The starting design is a 64-residue minibinder whose two helices lie along a largely helical face of its target, nucleoside 2-deoxyribosyltransferase from Desulfopila aestuarii.

Target sequence: MIKYMTSTLQAVYIYLGGNHKDQSSWREDFDKQLGVANISSTIPPLISINPFKRSINEKSADDIVARDMAILKDNRLKYVVLNSIDSFGSHSTGTASEMIIANYLKKPVITVINNSEENKAGWIHPFTQKFSSFIAHNLYDAVAWIVMDMKLNTEHRSLMEKISDFAAVYIPSIDDNYPFK

Starting design: HKLTLKELAEAMVKPLKKDLKKFIKRFKSRDSEANKKALKKMEKRFEKFEKETKEKVDKAEKKQ

Computed backbone of the complex, before any changes:
């Protein structure tokens, strides 16, 4: 009976921000790392959101921004992962905007610097240092930080509920163009 | 033997503490100053979690 507590946990969503012109497979690679992490039954399921996956019909800049802002504001979205454009952790204008918005919304930002070994000077962009909750040198490390953060949040709540309270029941919202299910 | 609330709490907290120590050790030698602060913050968060857990278990056991 206690072993089925995971059936009451609401999924946690992760925003995969970055320049839509990035042709790397990093979002797919991130999803594979999440698949490995989701084997654990002690944290809620972690689900990535690719803001560009559902934009088959490009809309106006206003529509794109409104949709992305609604996604970032959703209470089920808890983490923002941003792939930097260089070894110094720099972000494009759009990506830097996502970083600042996430900080305003008090949602952790993990900046991924995939080629960090090229950074011999060790300098990291000051805004990235200031507004990132963690700076990861690869996708695995970004997932590892999120999993550890989730374990700290989830284990505390689960134990407190076992001692004094019952788990809450959710009713998830569903939208064909909105990524949350 | 019936599992006490204290034993249950310890069984849940101990693996988490081990995981946190392993995570921190992994990043300690190659971290930026920002990450060193983030890791310290995570450690303090866990210490608070341990304290709150102990307080709640003690309170619950007194009621029983």
């Amino acid at each position: 009976m206690i072993k089925y507590m995971t059936s009451t946990l609401q999924a946690v969503y992760i925003y995969l921000g970055g320049n839509h012109k990035d042709q790397s497979s990093w979002r797919e690679d991130f999803d594979k790392q999440l698949g490995v992490a989701n084997i654990s039954s002690t944290i809620p399921p972690l689900i990535s959101i690719n803001p560009f996956k559902r934009s088959i019909n490009e809309k106006s800049a206003d529509d794109i921004v409104a949709r992305d802002m609604a996604i970032l504001k959703d209470n089920r979205l808890k983490y923002v992962v941003l792939n930097s454009i260089d070894s110094f952790g720099s972000h494009s204008t759009g990506t830097a905007s996502e970083m600042i918005i996430a900080n305003y919304l008090k949602k952790p930002v993990i900046t991924v610097i995939n080629n960090s070994e090229e950074n011999k000077a060790g300098w990291i962009h000051p805004f990235t240092q200031k507004f990132s909750s963690f700076i990861a040198h690869n996708l695995y490390d970004a997932v590892a930080w999120i999993v550890m953060d989730m374990k700290l949040n989830t284990e505390h709540r689960s134990l407190m509920e076992k001692i004094s309270d019952f788990a809450a029941v959710y009713i998830p919202s569903i939208d064909d163009n909105y990524p949350f299910k | 033997h019936k599992l006490t609330l204290k034993e249950l709490a310890e069984a849940m907290v101990k693996p988490l503490k081990k995981d946190l120590k392993k995570f921190i050790k992994r990043f300690k030698s190659r971290d930026s100053e920002a990450n060193k602060k983030a890791l310290k913050k995570m450690e303090k968060r866990f210490e608070k979690f341990e304290k709150e857990t102990k307080e709640k278990v003690d309170k619950a056991e007194k009621k029983q």

Residues numbered up to 64 here are the binder's, and those above 100 are the target's. From the binder's first helix, L16, L20 and F23 gather around target M148, while D19 forms a salt bridge with K151. The second helix sets M42 against W145, M148, D149 and L152, and pairs R45 with D149. Near the turn, R26 and R30 pair with D141.

All structures and outcomes below are model predictions, and none has been tested by experiment. Each trial alters the parent sequence, meaning the best design so far, which stays in place unless a variant beats it.

Trial 1 evaluates L20D, and the predicted effect on binding is strongly unfavorable. In the parent sequence, L20 rests against target M148, while the aspartate variant cannot be placed reliably. Burying a charge beside methionine probably costs hydration with nothing gained in return.

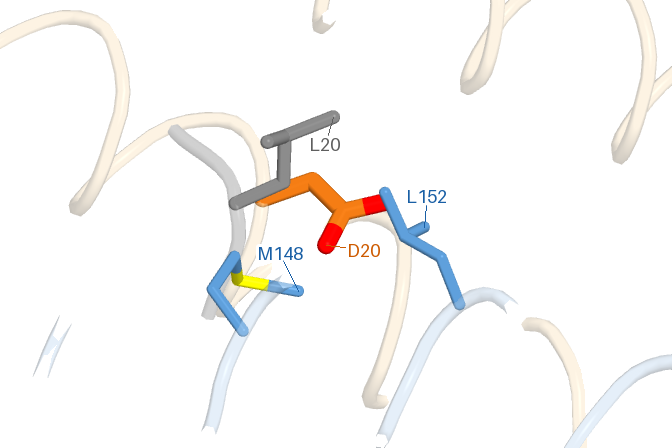
L20D, laid onto the parent pose near target M148 and L152, with the old side chain gray, the new one orange and target residues blue. Here and below, any dashes link polar atoms that lie close in one sampled model; the discussion ignores those that don't recur across predictions.

Trial 2 makes M42Y, which basically pushes predicted binding far downward. The flexible methionine nestles among target W145, M148, D149 and L152, but with tyrosine no dependable pose emerges. Either the rigid ring or its polar hydroxyl could be a poor fit for this mostly oily patch.

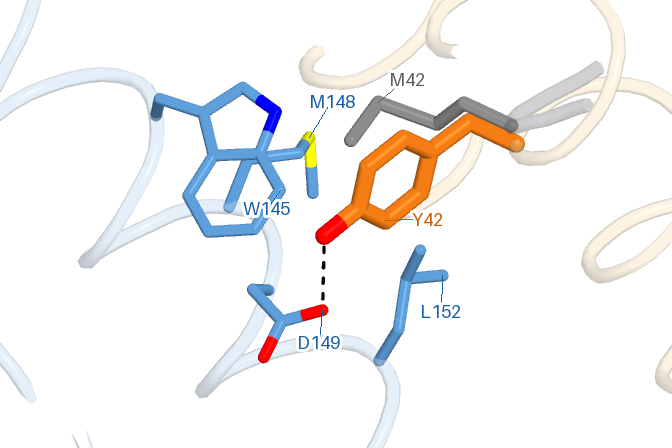
M42Y beside target W145, M148, D149 and L152.

In trial 3, R45K is examined, and modelled binding is essentially unaffected. Lysine keeps the salt bridge to target D149 and the contact with L152, but gives up arginine's hydrogen bonds to N153 and the D149 backbone. Those bonds appear dispensable while the positive charge remains.

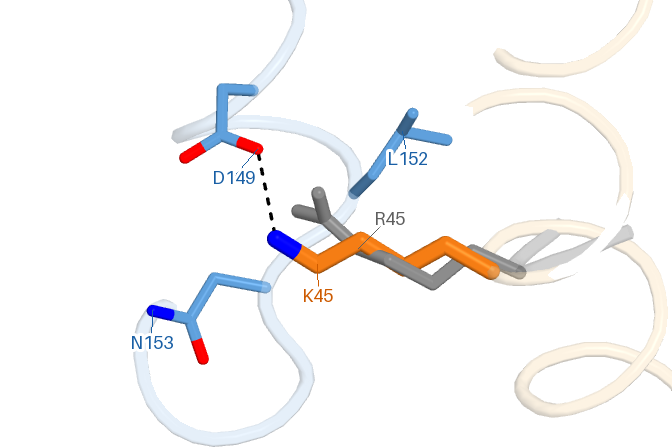
R45K with target D149, L152 and N153.

With L20M and F23Y in trial 4, the computed grip on the target loosens greatly. M20 still meets M148. Y23 keeps A144 and M148 but loses W145, and farther along, binder T53 leaves L159. The added hydroxyl may displace the ring, although either change could be responsible.

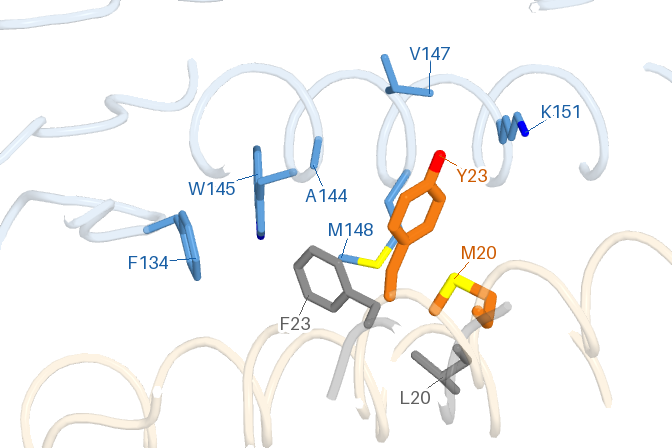
F23Y and L20M near target F134, A144, W145 and M148.

Trial 5 combines N35L and R45P, and honestly, the mutant looks like a big step backward in the model. It has no trustworthy pose. Leucine cannot supply the side-chain hydrogen bond that asparagine offers the target's I135 backbone. Proline removes the charge facing D149 and probably disrupts the second helix too.

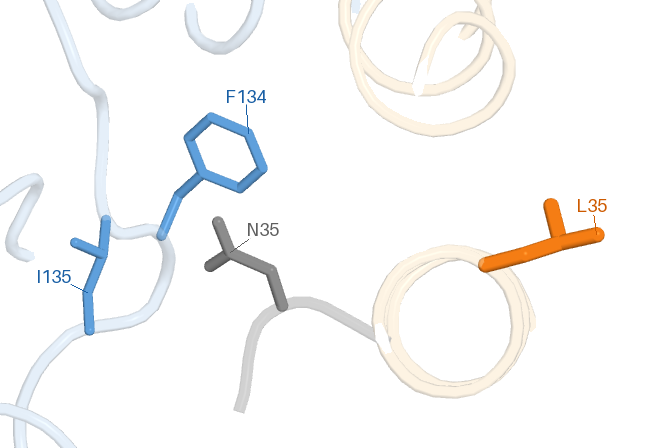
N35L, laid onto the parent pose beside target F134 and I135.

Trial 6 evaluates R45E, and the computed call is unfavorable. The salt bridge and hydrogen bonds disappear, leaving a carboxylate close to target D149. Binder A34 picks up I135, but that does not compensate. Together with the tolerated lysine, this suggests that charge matters more at position 45 than exact shape.

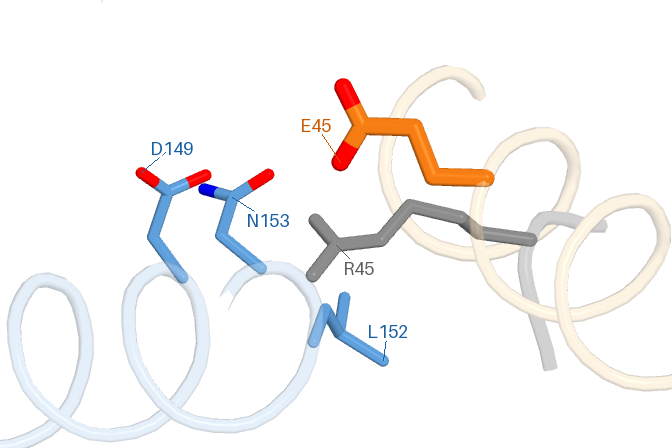
R45E with target D149, L152 and N153.

Basically, L39N with E52I in trial 7 sends expected binding sharply downward. L39 only grazes target F134, E52 hydrogen-bonds to H156, and neither replacement keeps a stable contact. Such modest losses hardly explain so large a drop, so the binder's own fold may also be affected.

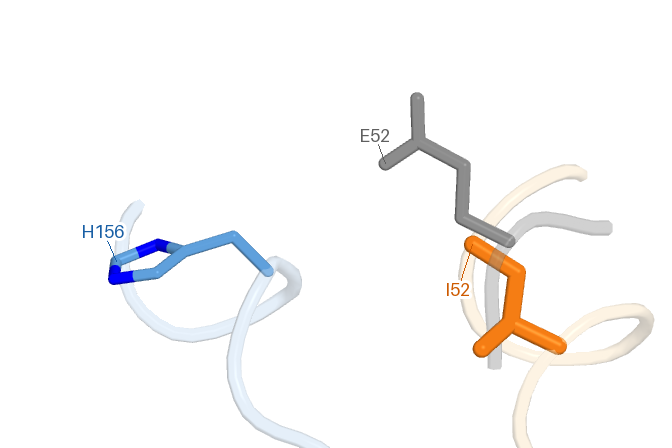
E52I near target H156.

Trial 8 examines F23W, R30I, E52Q and K56S, and predicted binding is diminished. The pose shifts, and the bulkier W23 retains only target A144, losing W145 and M148. I30 trades the D141 salt bridge for contact with H137. Q52 lets go of H156, and the short S56 no longer reaches M160, I163 or S164. The cost cannot be assigned to any one change.

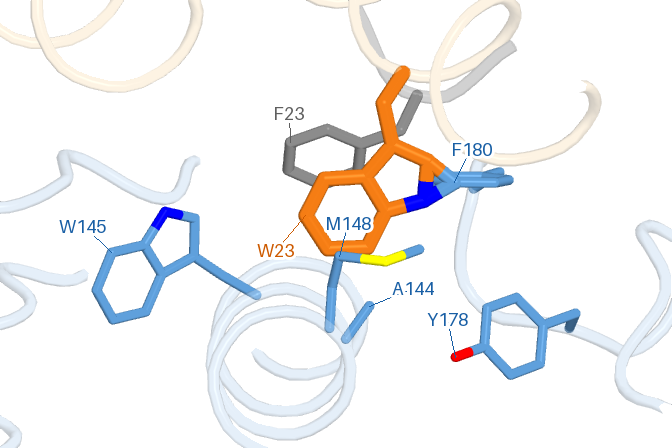
F23W near target A144, W145 and M148, with the old binder laid onto the new pose.

In trial 9, the modelled grip of the L8V, R26E, N35T and F49E variant loosens severely, and its position becomes uncertain. L8 has no lasting target contact to lose. However, R26E would put an acid beside D141, N35T shortens the side chain that bonds to I135, and F49E replaces a ring with another acid near E155. Charge repulsion is a plausible contributor.

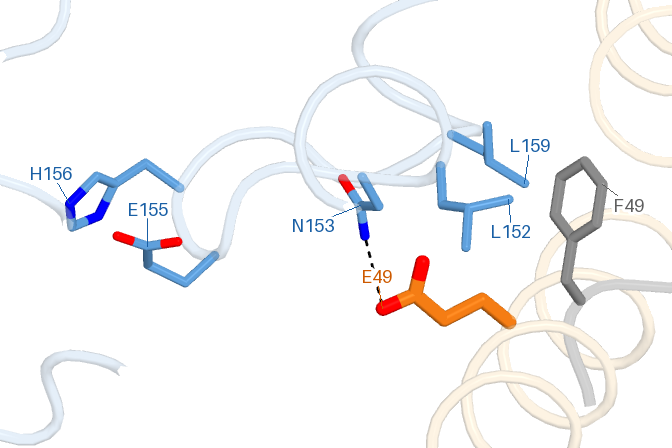
F49E near target E155, H156 and L159.

Honestly, the M42F and Q64H mutant of trial 10 looks like an improvement in predicted binding. F42 keeps methionine's partners, target W145, M148, D149 and L152, while H64 reaches Y170 from a previously idle terminus. Binder F23 also gains F134, and E33 and A34 engage Q129 and I135, respectively. The credit cannot be divided, but a ring evidently fits at 42, pointing to the hydroxyl as tyrosine's likely problem. This variant becomes the parent sequence.

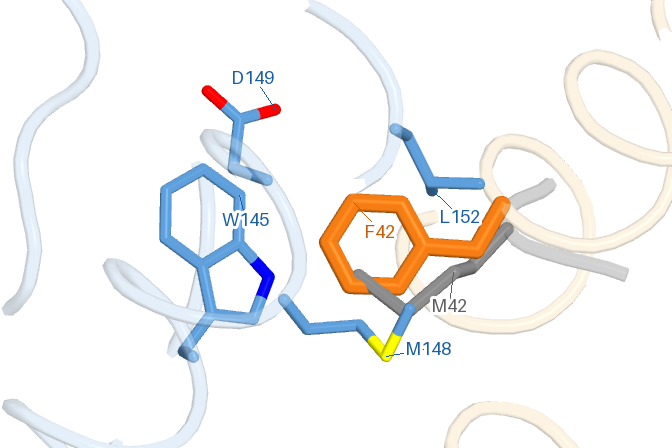
M42F among target W145, M148, D149 and L152.

Trial 11 evaluates K37R, and the predicted effect is favorable. Lysine makes no persistent contact, whereas arginine hydrogen-bonds to the backbone of target Q129, K130 and S132. Since the charge is unchanged, the gain probably comes from the broad guanidinium group, which can serve several carbonyls at once. R37 is carried forward.

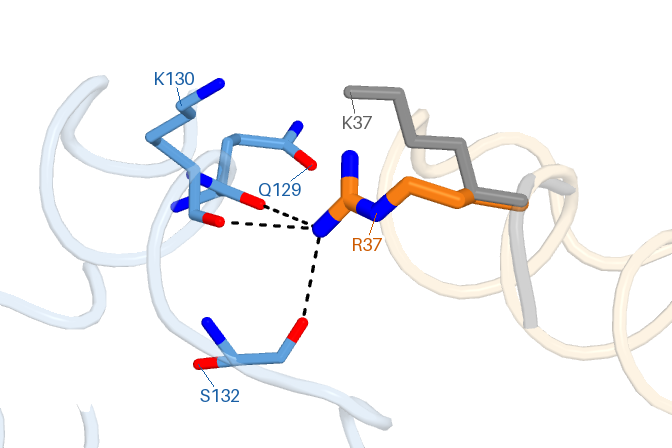
K37R with target Q129, K130 and S132.

Trial 12 brings R26L, E33Q, F42Y and R45D, which basically drive computed binding far downward, leaving no credible pose. R26L removes a partner for target D141, R45D would face D149 with a like charge, and the hydroxyl returns at 42. E33 bonds to Q129 through backbone, so its change seems the least suspect.

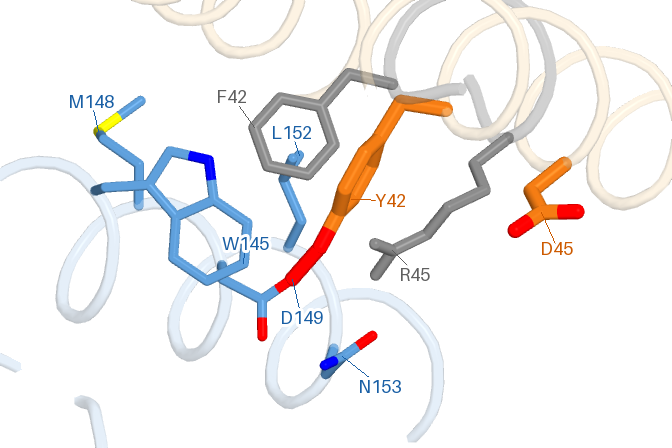
F42Y and R45D near target W145, M148, D149, L152 and N153.

In trial 13, F27D and R37N are examined, and expected binding is reduced. D27 loses the ring's contacts with target F134 and D141, and N37 seems too short to reach the backbone that arginine binds. Nearby, binder R26 moves from Y140 to F134, and R30 loses its D141 salt bridge. Both changes plausibly weaken this end of the interface.

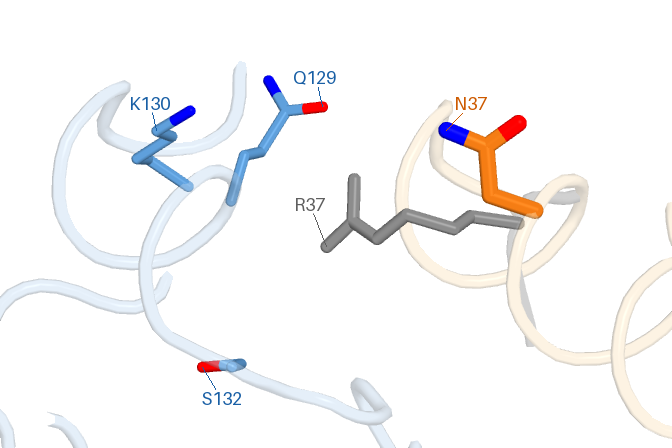
R37N near target Q129, K130 and S132.

With S32P and T53S in trial 14, the predicted grip loosens. P32 makes closer contact with target I135 than serine does, but binder R30 leaves H137 and A34 loses its backbone bond to Q129. Lacking threonine's methyl group, S53 merely brushes L159, M160 and I163. Either a stiffened turn or thinner nonpolar contact could account for the decline.

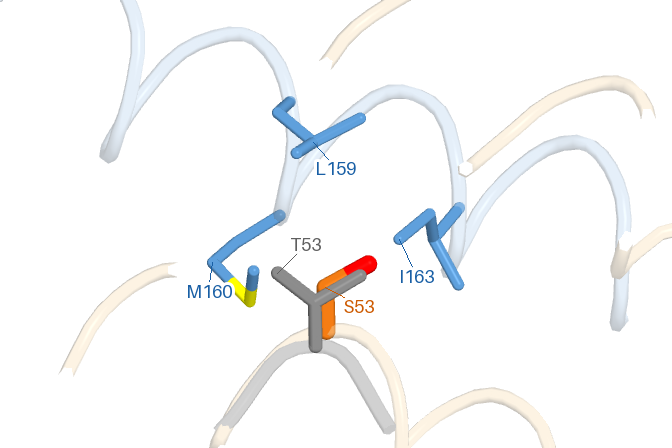
T53S near target L159, M160 and I163.

Trial 15 makes A9V, and honestly, the model calls it a wash. Alanine only skims target L159, whereas valine settles against L159 and I163. An added contact need not bring a net gain, perhaps because valine is a poorer helix former. The parent sequence keeps A9.

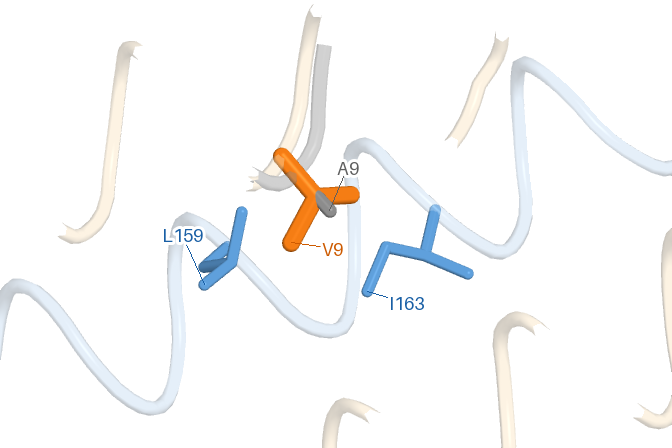
A9V beside target L159 and I163.

Trial 16 evaluates H1N, L5F, L20M and K56L, and the computed call is strongly unfavorable. Position 1 stays clear of the target and M20 still meets M148. F5 extends from F166 to A167 and Y170, and L56 adds S164 to M160 and I163. Yet binder F23 loses F134 and F46 loses L152, so gains at the periphery may cost fit in the center. L20M has now appeared in two poor variants, though never alone.

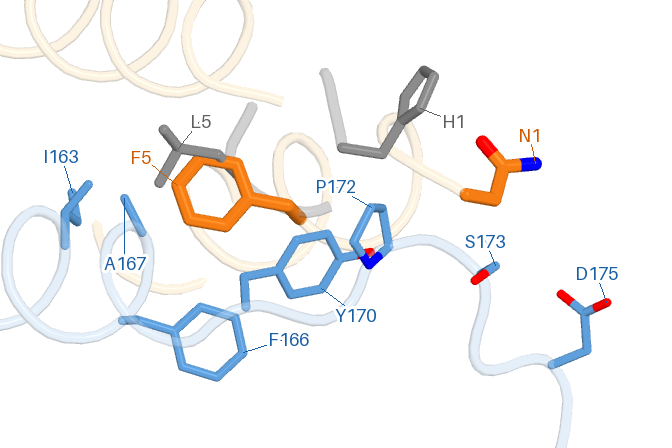
L5F and H1N near target I163, F166, A167 and Y170.

Basically, A9V, A38S, K48F and F49T in trial 17 push predicted binding upward. V9 again meets target L159 and I163, and S38 gains a hydrogen bond to W145, which alanine only grazes. F48, replacing a lysine with no regular contact, lies against H156. T49 gives up L159 but hydrogen-bonds to H156, as binder E52 loses its own bond there. V13 and V57 also gain L159 and I163, respectively, while F46 leaves L152. Because A9V alone is neutral, the benefit probably involves the other changes, and all four are kept.

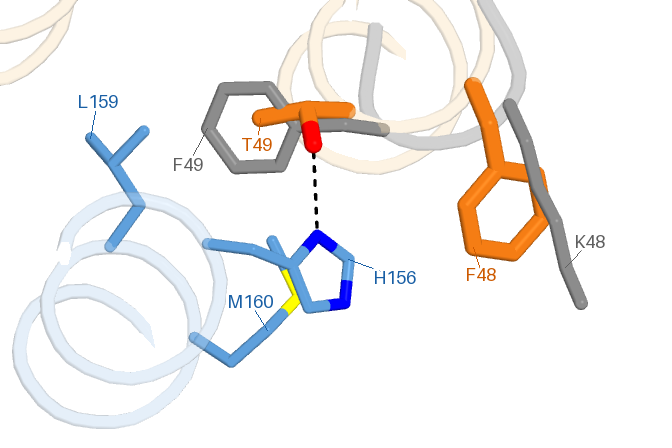
F49T and K48F near target H156, L159 and M160.

This variant is the best design overall. It carries A9V, K37R, A38S, M42F, K48F, F49T and Q64H, has a confidently modelled interface, and is predicted to bind far better than the start.

Final design: HKLTLKELVEAMVKPLKKDLKKFIKRFKSRDSEANKRSLKKFEKRFEFTEKETKEKVDKAEKKH

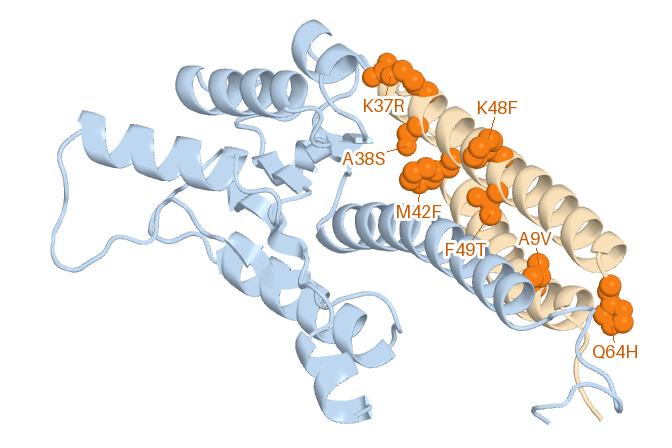
The final complex, with the target pale blue, the binder pale orange and side chains that differ from the start as orange spheres.

For this target, the predictions favor a nonpolar center, with binder L16, L20, F23, F27 and F42 covering target F134, W145, M148 and L152. Around it, they favor positive side chains opposite the aspartates: arginine or lysine at 45 for D149, and probably arginine at 26 for D141. Arginine at 37 has the clearest individual support, with N35 binding target backbone nearby. A small hydroxyl at 38 for W145, a ring and a hydroxyl at 48 and 49 for H156, and nonpolar cover for L159 and I163 are supported only in combination.

The predictions disfavor aspartate at 20, tyrosine at 42 and an acid at 45. Larger rings at 23, proline within the second helix and smaller side chains at 27, 37, 53 or 56 also warrant caution, although each is seen only alongside other changes.